Engineer: An arginine on a helix marks the site on our target, a reactive intermediate/imine deaminase from Chitinophagaceae. It offers both a positive charge and a long side chain to lean against.

The target is: MDYKMKKLITIAVMGLLIMTAYAQTDNAGSKPFSNYTEYKGLVFVAGQIGNADAGFSEEVRQALNNVNAILKQAGTSMKKVLNVTVYLRNMQQIDEFNSIYQIYFQAPYPARTCVAVSDLVKRANVEISVIAVK

The starting minibinder, of 87 residues, is: MYSVLKYPKIETLDEFREIVLSWLRENGVDESSVEVRDLSYDPEDDVYTLFGRARKKSGGTVVIFLAMDENGIIRISLYEKKPGEED

This is the structural model for those sequences.
Amino acid sequence: MDYKMKKLITIAVMGLLIMTAYAQTDNAGSKPFSNYTEYKGLVFVAGQIGNADAGFSEEVRQALNNVNAILKQAGTSMKKVLNVTVYLRNMQQIDEFNSIYQIYFQAPYPARTCVAVSDLVKRANVEISVIAVK
Amino acid sequence: MYSVLKYPKIETLDEFREIVLSWLRENGVDESSVEVRDLSYDPEDDVYTLFGRARKKSGGTVVIFLAMDENGIIRISLYEKKPGEED
């Protein structure tokens, strides 16, 4: 992709990001857990959720974006994820989840566990935690 | 549905848009119905992501997820909403 294409898309994306930031203000104050911890080159990312009222695809996208942001803060990336744990409130949404998930991860895929649960924090429909290497 | 497209010399937004819309049309999507819900760029990874909605020509709703990397490789996924599903 050449410089001109990068420049054009960057301008459009910056405008969109400003609007999204104002619309998606996170009210997560001080909490009794870290967003991530590190030990001997491993990064453990706390479970991330999205906005349960945004529609399932949007909620999943937000959760995955939050995982990606935390990995970058920790000095690593989605490409270095070894293990993904997925909690869904409704396993019938697994195909929709996978359609988004496969945009964020590519082969060789990390190991993954996906389970259905009766409830999640803030009535979320999805929660995702990961373990990555630095 | 998931596909990998390789277009290493995309120079303009119009070229990008035409490639994506053409692929959607070939896969049964009414391209005039496409609504882009989010378009974002990650400068550290040089990856663009797109989230959108459209209708199939057959009448169903599809959700579109796309990522394009620095080499012009486009990963695109369509999820056809089941009757009664809400986005």
């Amino acid at each position: 992709m050449d410089y001109k294409m990068k420049k054009l898309i960057t301008i459009a994306v910056m405008g969109l990001l400003i609007m999204t930031a104002y619309a998606q203000t996170d009210n997560a104050g001080s909490k009794p857990f870290s967003n991530y911890t590190e030990y001997k080159g491993l990064v453990f990312v706390a479970g991330q959720i999205g906005n349960a009222d945004a529609g399932f695809s949007e909620e999943v996208r937000q959760a995955l974006n939050n995982v990606n942001a935390i990995l970058k803060q920790a000095g690593t990336s989605m490409k270095k994820v070894l293990n993904v744990t997925v909690y869904l409130r409704n396993m019938q949404q697994i195909d929709e989840f996978n359609s988004i998930y496969q945009i964020y991860f590519q082969a060789p895929y990390p190991a993954r566990t996906c389970v259905a649960v009766s409830d999640l924090v803030k009535r979320a429909n999805v929660e995702i935690s990961v373990i990555a290497v630095k | 549905m998931y596909s990998v497209l390789k277009y290493p010399k995309i120079e303009t937004l119009d070229e990008f848009r035409e490639i994506v819309l053409s692929w959607l049309r070939e896969n049964g999507v009414d391209e005039s119905s496409v609504e882009v819900r989010d378009l974002s760029y990650d400068p550290e990874d040089d990856v663009y992501t797109l989230f959108g909605r459209a209708r199939k020509k057959s009448g169903g709703t599809v959700v579109i997820f796309l990522a394009m990397d620095e080499n012009g490789i486009i990963r695109i996924s369509l999820y056809e909403k089941k009757p009664g599903e809400e986005d």

Analyst: That arginine is R61, which pairs with binder D38 and lies against binder F51. All the complexes here are modeled, and the binding outcomes are predictions from them, not measurements.

Engineer: Does the binder substitution E11D lose or gain affinity relative to the start?

Analyst: Neither, by prediction. This loop residue sits near target D2, and the shorter aspartate leaves the like charges close together. The start remains the running best.

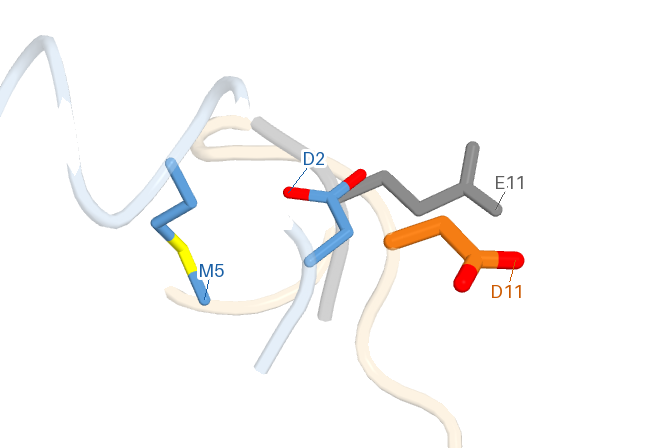
E11D beside target D2 and M5, with the old side chain gray, the new one orange and target residues blue. The close-ups each come from a single predicted structure, whose polar contacts are dashed; the text counts only contacts that most of the models share.

Engineer: Does F51Y/E70K help or hurt?

Analyst: Neither, in the model. Tyrosine rests on target S57, E58 and R61 as phenylalanine does. Binder position 70 goes from a backbone hydrogen bond with target M1 to merely grazing it, while binder Y2 picks up target I103. Neither substitution is kept.

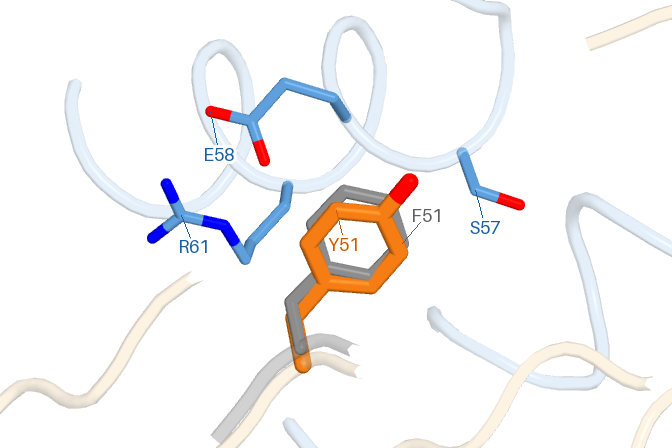
F51Y with target S57, E58 and R61.

Engineer: Should I expect F51W/K81E to boost binding?

Analyst: No, expect a decline. The mutant has no reliable placement on the target. Tryptophan may be too bulky beside target R61, and binder K81's salt bridge to target E96 would become a meeting of like charges. Either could be responsible.

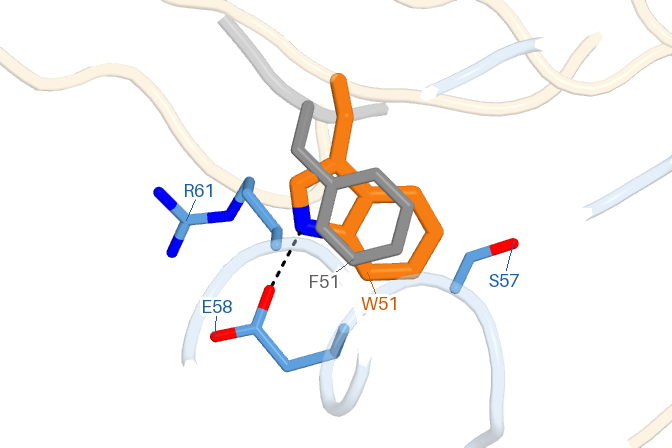
F51W with target S57, E58 and R61.

Engineer: True or false: F51Y alone would outperform the running best.

Analyst: False, the two are predicted to tie. The binder shifts, and the ring keeps target E58 and R61 but leaves S57. The added hydroxyl seems tolerated on this strand without adding anything, so F51 stays.

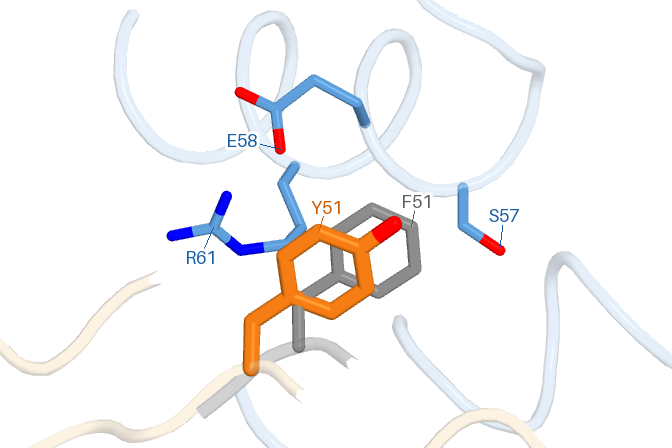
F51Y alone, with target S57, E58 and R61.

Engineer: Tag E70K alone as better, worse or tie.

Analyst: A predicted tie. The pose moves and this strand residue loses its backbone hydrogen bond to target M1, which suggests that hold on the target's N-terminus is worth little. E70 stays.

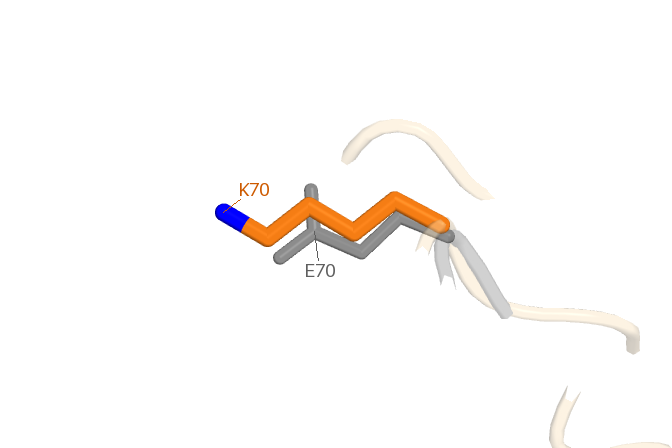
E70K, with no target residue near enough to draw.

Engineer: Rank Y7F/I73N against the running best: which binds more strongly?

Analyst: The mutant is predicted stronger and becomes the running best. It drops a hydroxyl from a loop and makes a strand position polar, yet neither residue steadily touches the target before or after. The binder repositions: its F65 trades target S57 for Y104, its E70 forms a salt bridge with target K79, and its D87 meets target G55. The benefit looks indirect, and I can't assign it to either substitution.

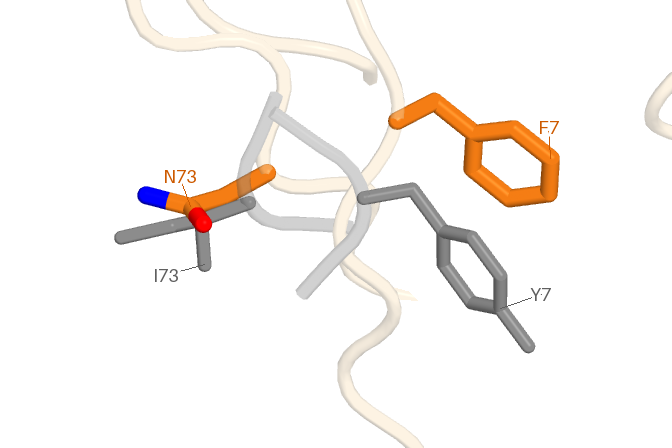
Y7F/I73N, with no target residue near enough to draw.

Engineer: From there, does D42E/E44D lose or gain affinity?

Analyst: It loses a great deal of predicted affinity, and its placement becomes uncertain. In the running best, binder D42 forms a salt bridge with target K72 while binder E44 lies against that lysine. Both charges survive, with one side chain longer and the other shorter, so reach and geometry probably matter here.

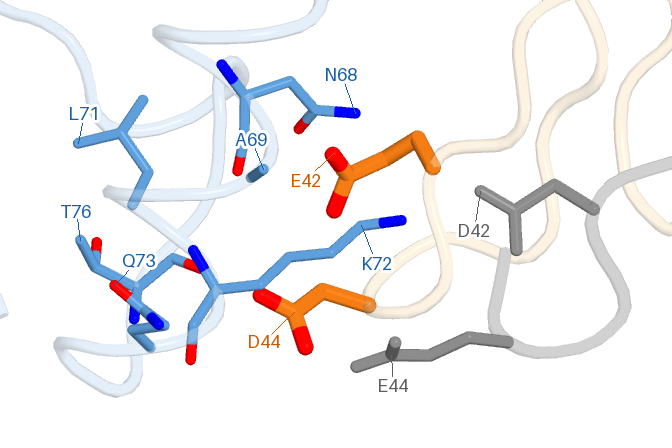
D42E/E44D laid onto the earlier pose, near target N68, K72 and Q73.

Engineer: Does V47T help or hurt?

Analyst: It hurts predicted binding. Threonine puts a hydroxyl in place of a methyl on a binder strand, and the pose shifts. Neither residue holds a contact with the target, so the contacts don't explain the loss.

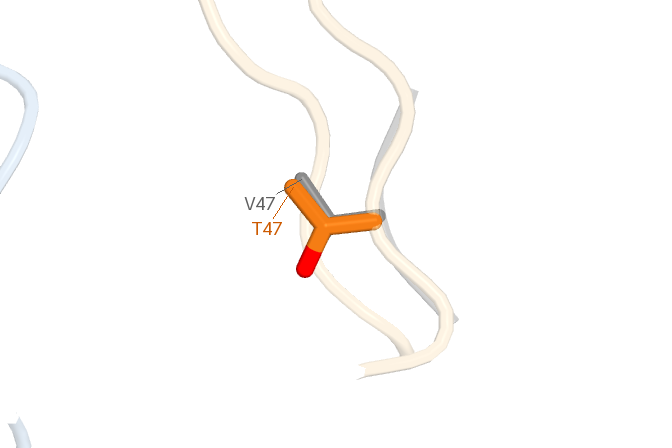
V47T, with the old binder laid onto the new pose and no target residue in range.

Engineer: Should I expect a boost from F51V/I76F?

Analyst: No, expect a steep decline, with no dependable docking. Valine would cover less of target S57, E58 and R61 than the ring does. Binder I76 only brushes target I103, and a phenylalanine there might disturb local packing. The two effects can't be separated.

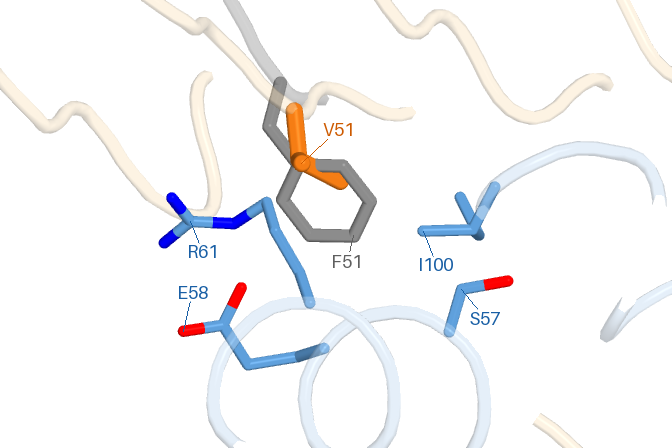
F51V laid onto the earlier pose, with target S57, E58, R61 and I100.

Engineer: True or false: Y2M/E70F would outperform the running best.

Analyst: False, it is predicted to underperform badly, without a settled pose. Binder Y2 lays its ring on target Q102 and I103, and flexible methionine may fit less well. Binder E70 now pairs with target K79, which phenylalanine cannot do. The earlier tolerance of E70K belongs to a pose without that bridge, so it need not carry over.

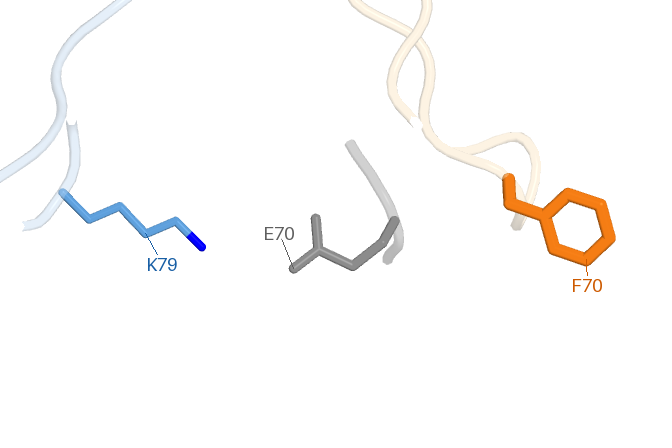
E70F laid onto the earlier pose, with target K79.

Engineer: Better, worse or tie for F7Y/Y48F?

Analyst: Far worse, by prediction, and the complex is uncertain. This restores the hydroxyl at binder position 7 and removes one at 48. Binder Y48 touches the target's N-terminal segment in the starting design, but neither position has a lasting contact in the running best. An effect within the binder is possible, though the contacts give no answer.

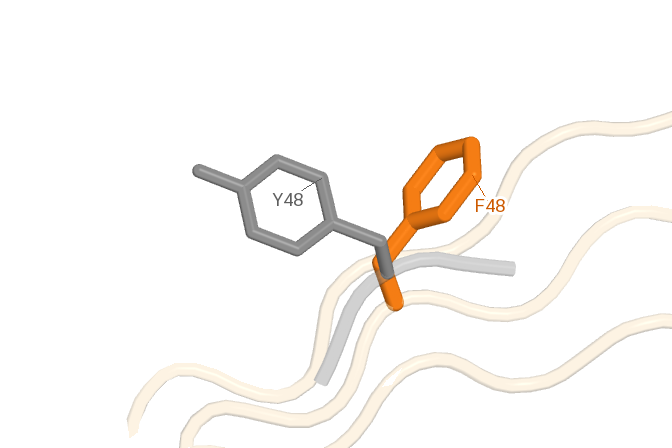
Y48F laid onto the earlier pose, with no target residue in range.

Engineer: Which binds more strongly, F51Q or the running best?

Analyst: The running best, by a wide predicted margin. This single substitution removes the ring lying across target S57, E58 and R61, and no convincing pose remains. Since tyrosine ties in the starting design, I infer that this patch suits a flat, six-membered ring. Even charged side chains have hydrocarbon stretches for a ring to cover.

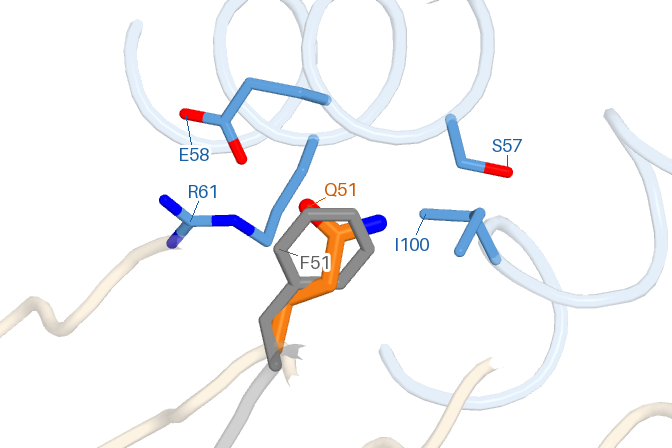
F51Q laid onto the earlier pose, with target S57, E58, R61 and I100.

Engineer: Does D45Y/S77R gain or lose affinity?

Analyst: It loses heavily in the prediction and can't be placed reliably. Binder D45, in a loop, gives up the charge that pairs with target K72. Binder S77 hydrogen-bonds to target Q102 and the backbone of S99 while touching I103, a close fit that arginine may overcrowd.

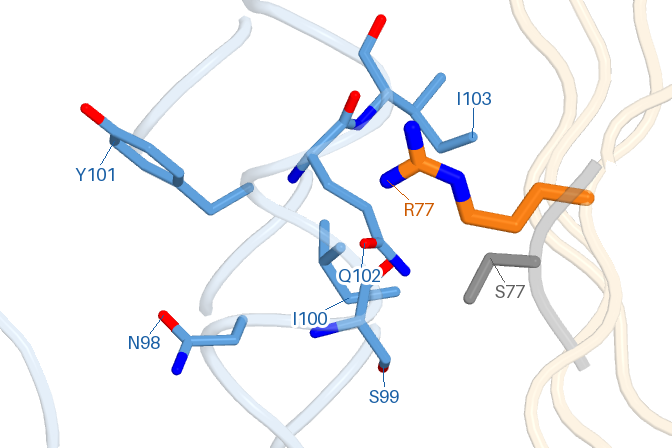
S77R laid onto the earlier pose, near target S99, Q102 and I103.

Engineer: Does D45Y/S77I help or hurt?

Analyst: It hurts modeled binding severely, again leaving the pose unresolved. Isoleucine is smaller than arginine but lacks serine's hydrogen-bonding hydroxyl. Because both mutants carry D45Y, neither shows what changing binder S77 costs by itself.

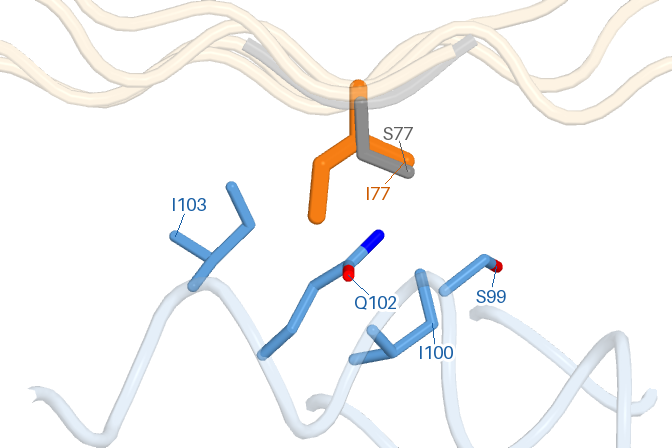
S77I laid onto the earlier pose, with target S99, I100, Q102 and I103.

Engineer: Should I expect D45N to boost binding?

Analyst: No, expect a large drop, with no trustworthy pose. Asparagine is nearly the same size as aspartate but neutral, so it cannot form the salt bridge to target K72. That points to the charge itself, and suggests D45Y could be enough to explain the previous two losses.

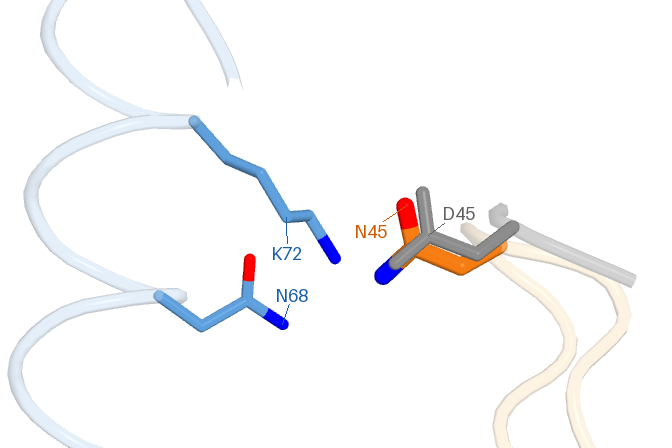
D45N with target N68 and K72.

Engineer: True or false: S3E/S58D would outperform the running best.

Analyst: True, it is predicted to, and both substitutions join Y7F/I73N in the running best. Binder position 3 is on the first strand and 58 in a loop, neither in steady contact with the target before or after. Added negative charge might suit the site's lysines and arginine at a distance, but no contact accounts for the gain.

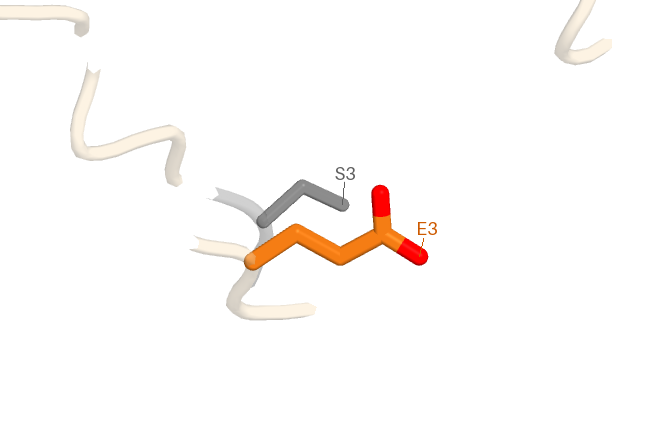
S3E, with no target residue near enough to draw.

Engineer: How would you tag D38L/F65W: better, worse or tie?

Analyst: Much worse in the model, with no clear docking. Binder D38 both lies against target R61 and pairs with its charge, and leucine cannot supply that pairing. Binder F65 nestles among target R61, I100, I103 and Y104, where tryptophan may not fit. Either or both could cause the loss.

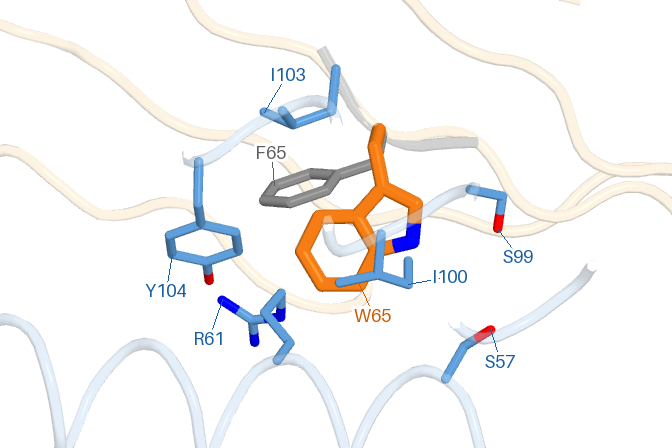
F65W laid onto the earlier pose, near target R61, I100, I103 and Y104.

Engineer: Rank G59D against the running best.

Analyst: The mutant is predicted to be far stronger and is carried forward. This loop position makes no lasting target contact as either residue. Elsewhere, binder E44 gains a salt bridge to target K72, binder Y2 gains contact with target I103, and binder L66 reaches target R61, while binder F65 leaves target R61, I100 and I103. Replacing flexible glycine with an acid may alter the loop or the long-range electrostatics, but that is inference.

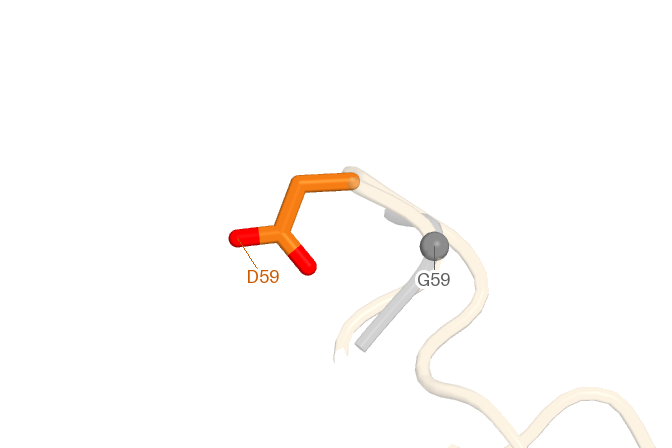
G59D, with no target residue near enough to draw.

Engineer: Which design is best overall?

Analyst: The one carrying S3E/Y7F/S58D/G59D/I73N, which has a confidently modeled interface and is predicted to bind far better than the start.

Its sequence is: MYEVLKFPKIETLDEFREIVLSWLRENGVDESSVEVRDLSYDPEDDVYTLFGRARKKDDGTVVIFLAMDENGNIRISLYEKKPGEED

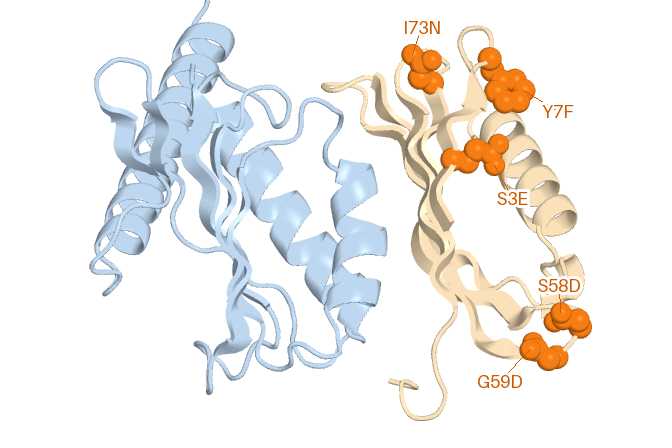
The final complex, with the target pale blue, the binder pale orange and side chains that differ from the start as orange spheres.

Engineer: So what does this target want from a binder?

Analyst: The predictions favor acids facing its basic residues: binder D42, E44 and D45 around target K72, binder D38 at target R61, and binder E70 at target K79. The charges reverse where binder K81 and K82 meet target E96 and D95.

They also favor phenylalanine at binder position 51, with tyrosine tolerated in the starting design. Hydrophobic binder L66 and M68 cover target I103 and Y104, while binder Y2 rests on target Q102 and I103, and binder Y79 on target D95, E96 and S99. Binder R75 and the small, polar S77 hydrogen-bond to the target's backbone. Among these, the ring at 51 and the charge at 45 have the clearest support, from single substitutions. The rest depend on modeled contacts or paired changes.

The predictions argue against neutralizing binder D45, removing the ring at 51, swapping the acid lengths at 42 and 44, or introducing V47T, and less certainly against extra bulk at 51, 65 and 77. They favor keeping the contact residues and tuning positions outside the interface, where all the retained substitutions lie and most add negative charge.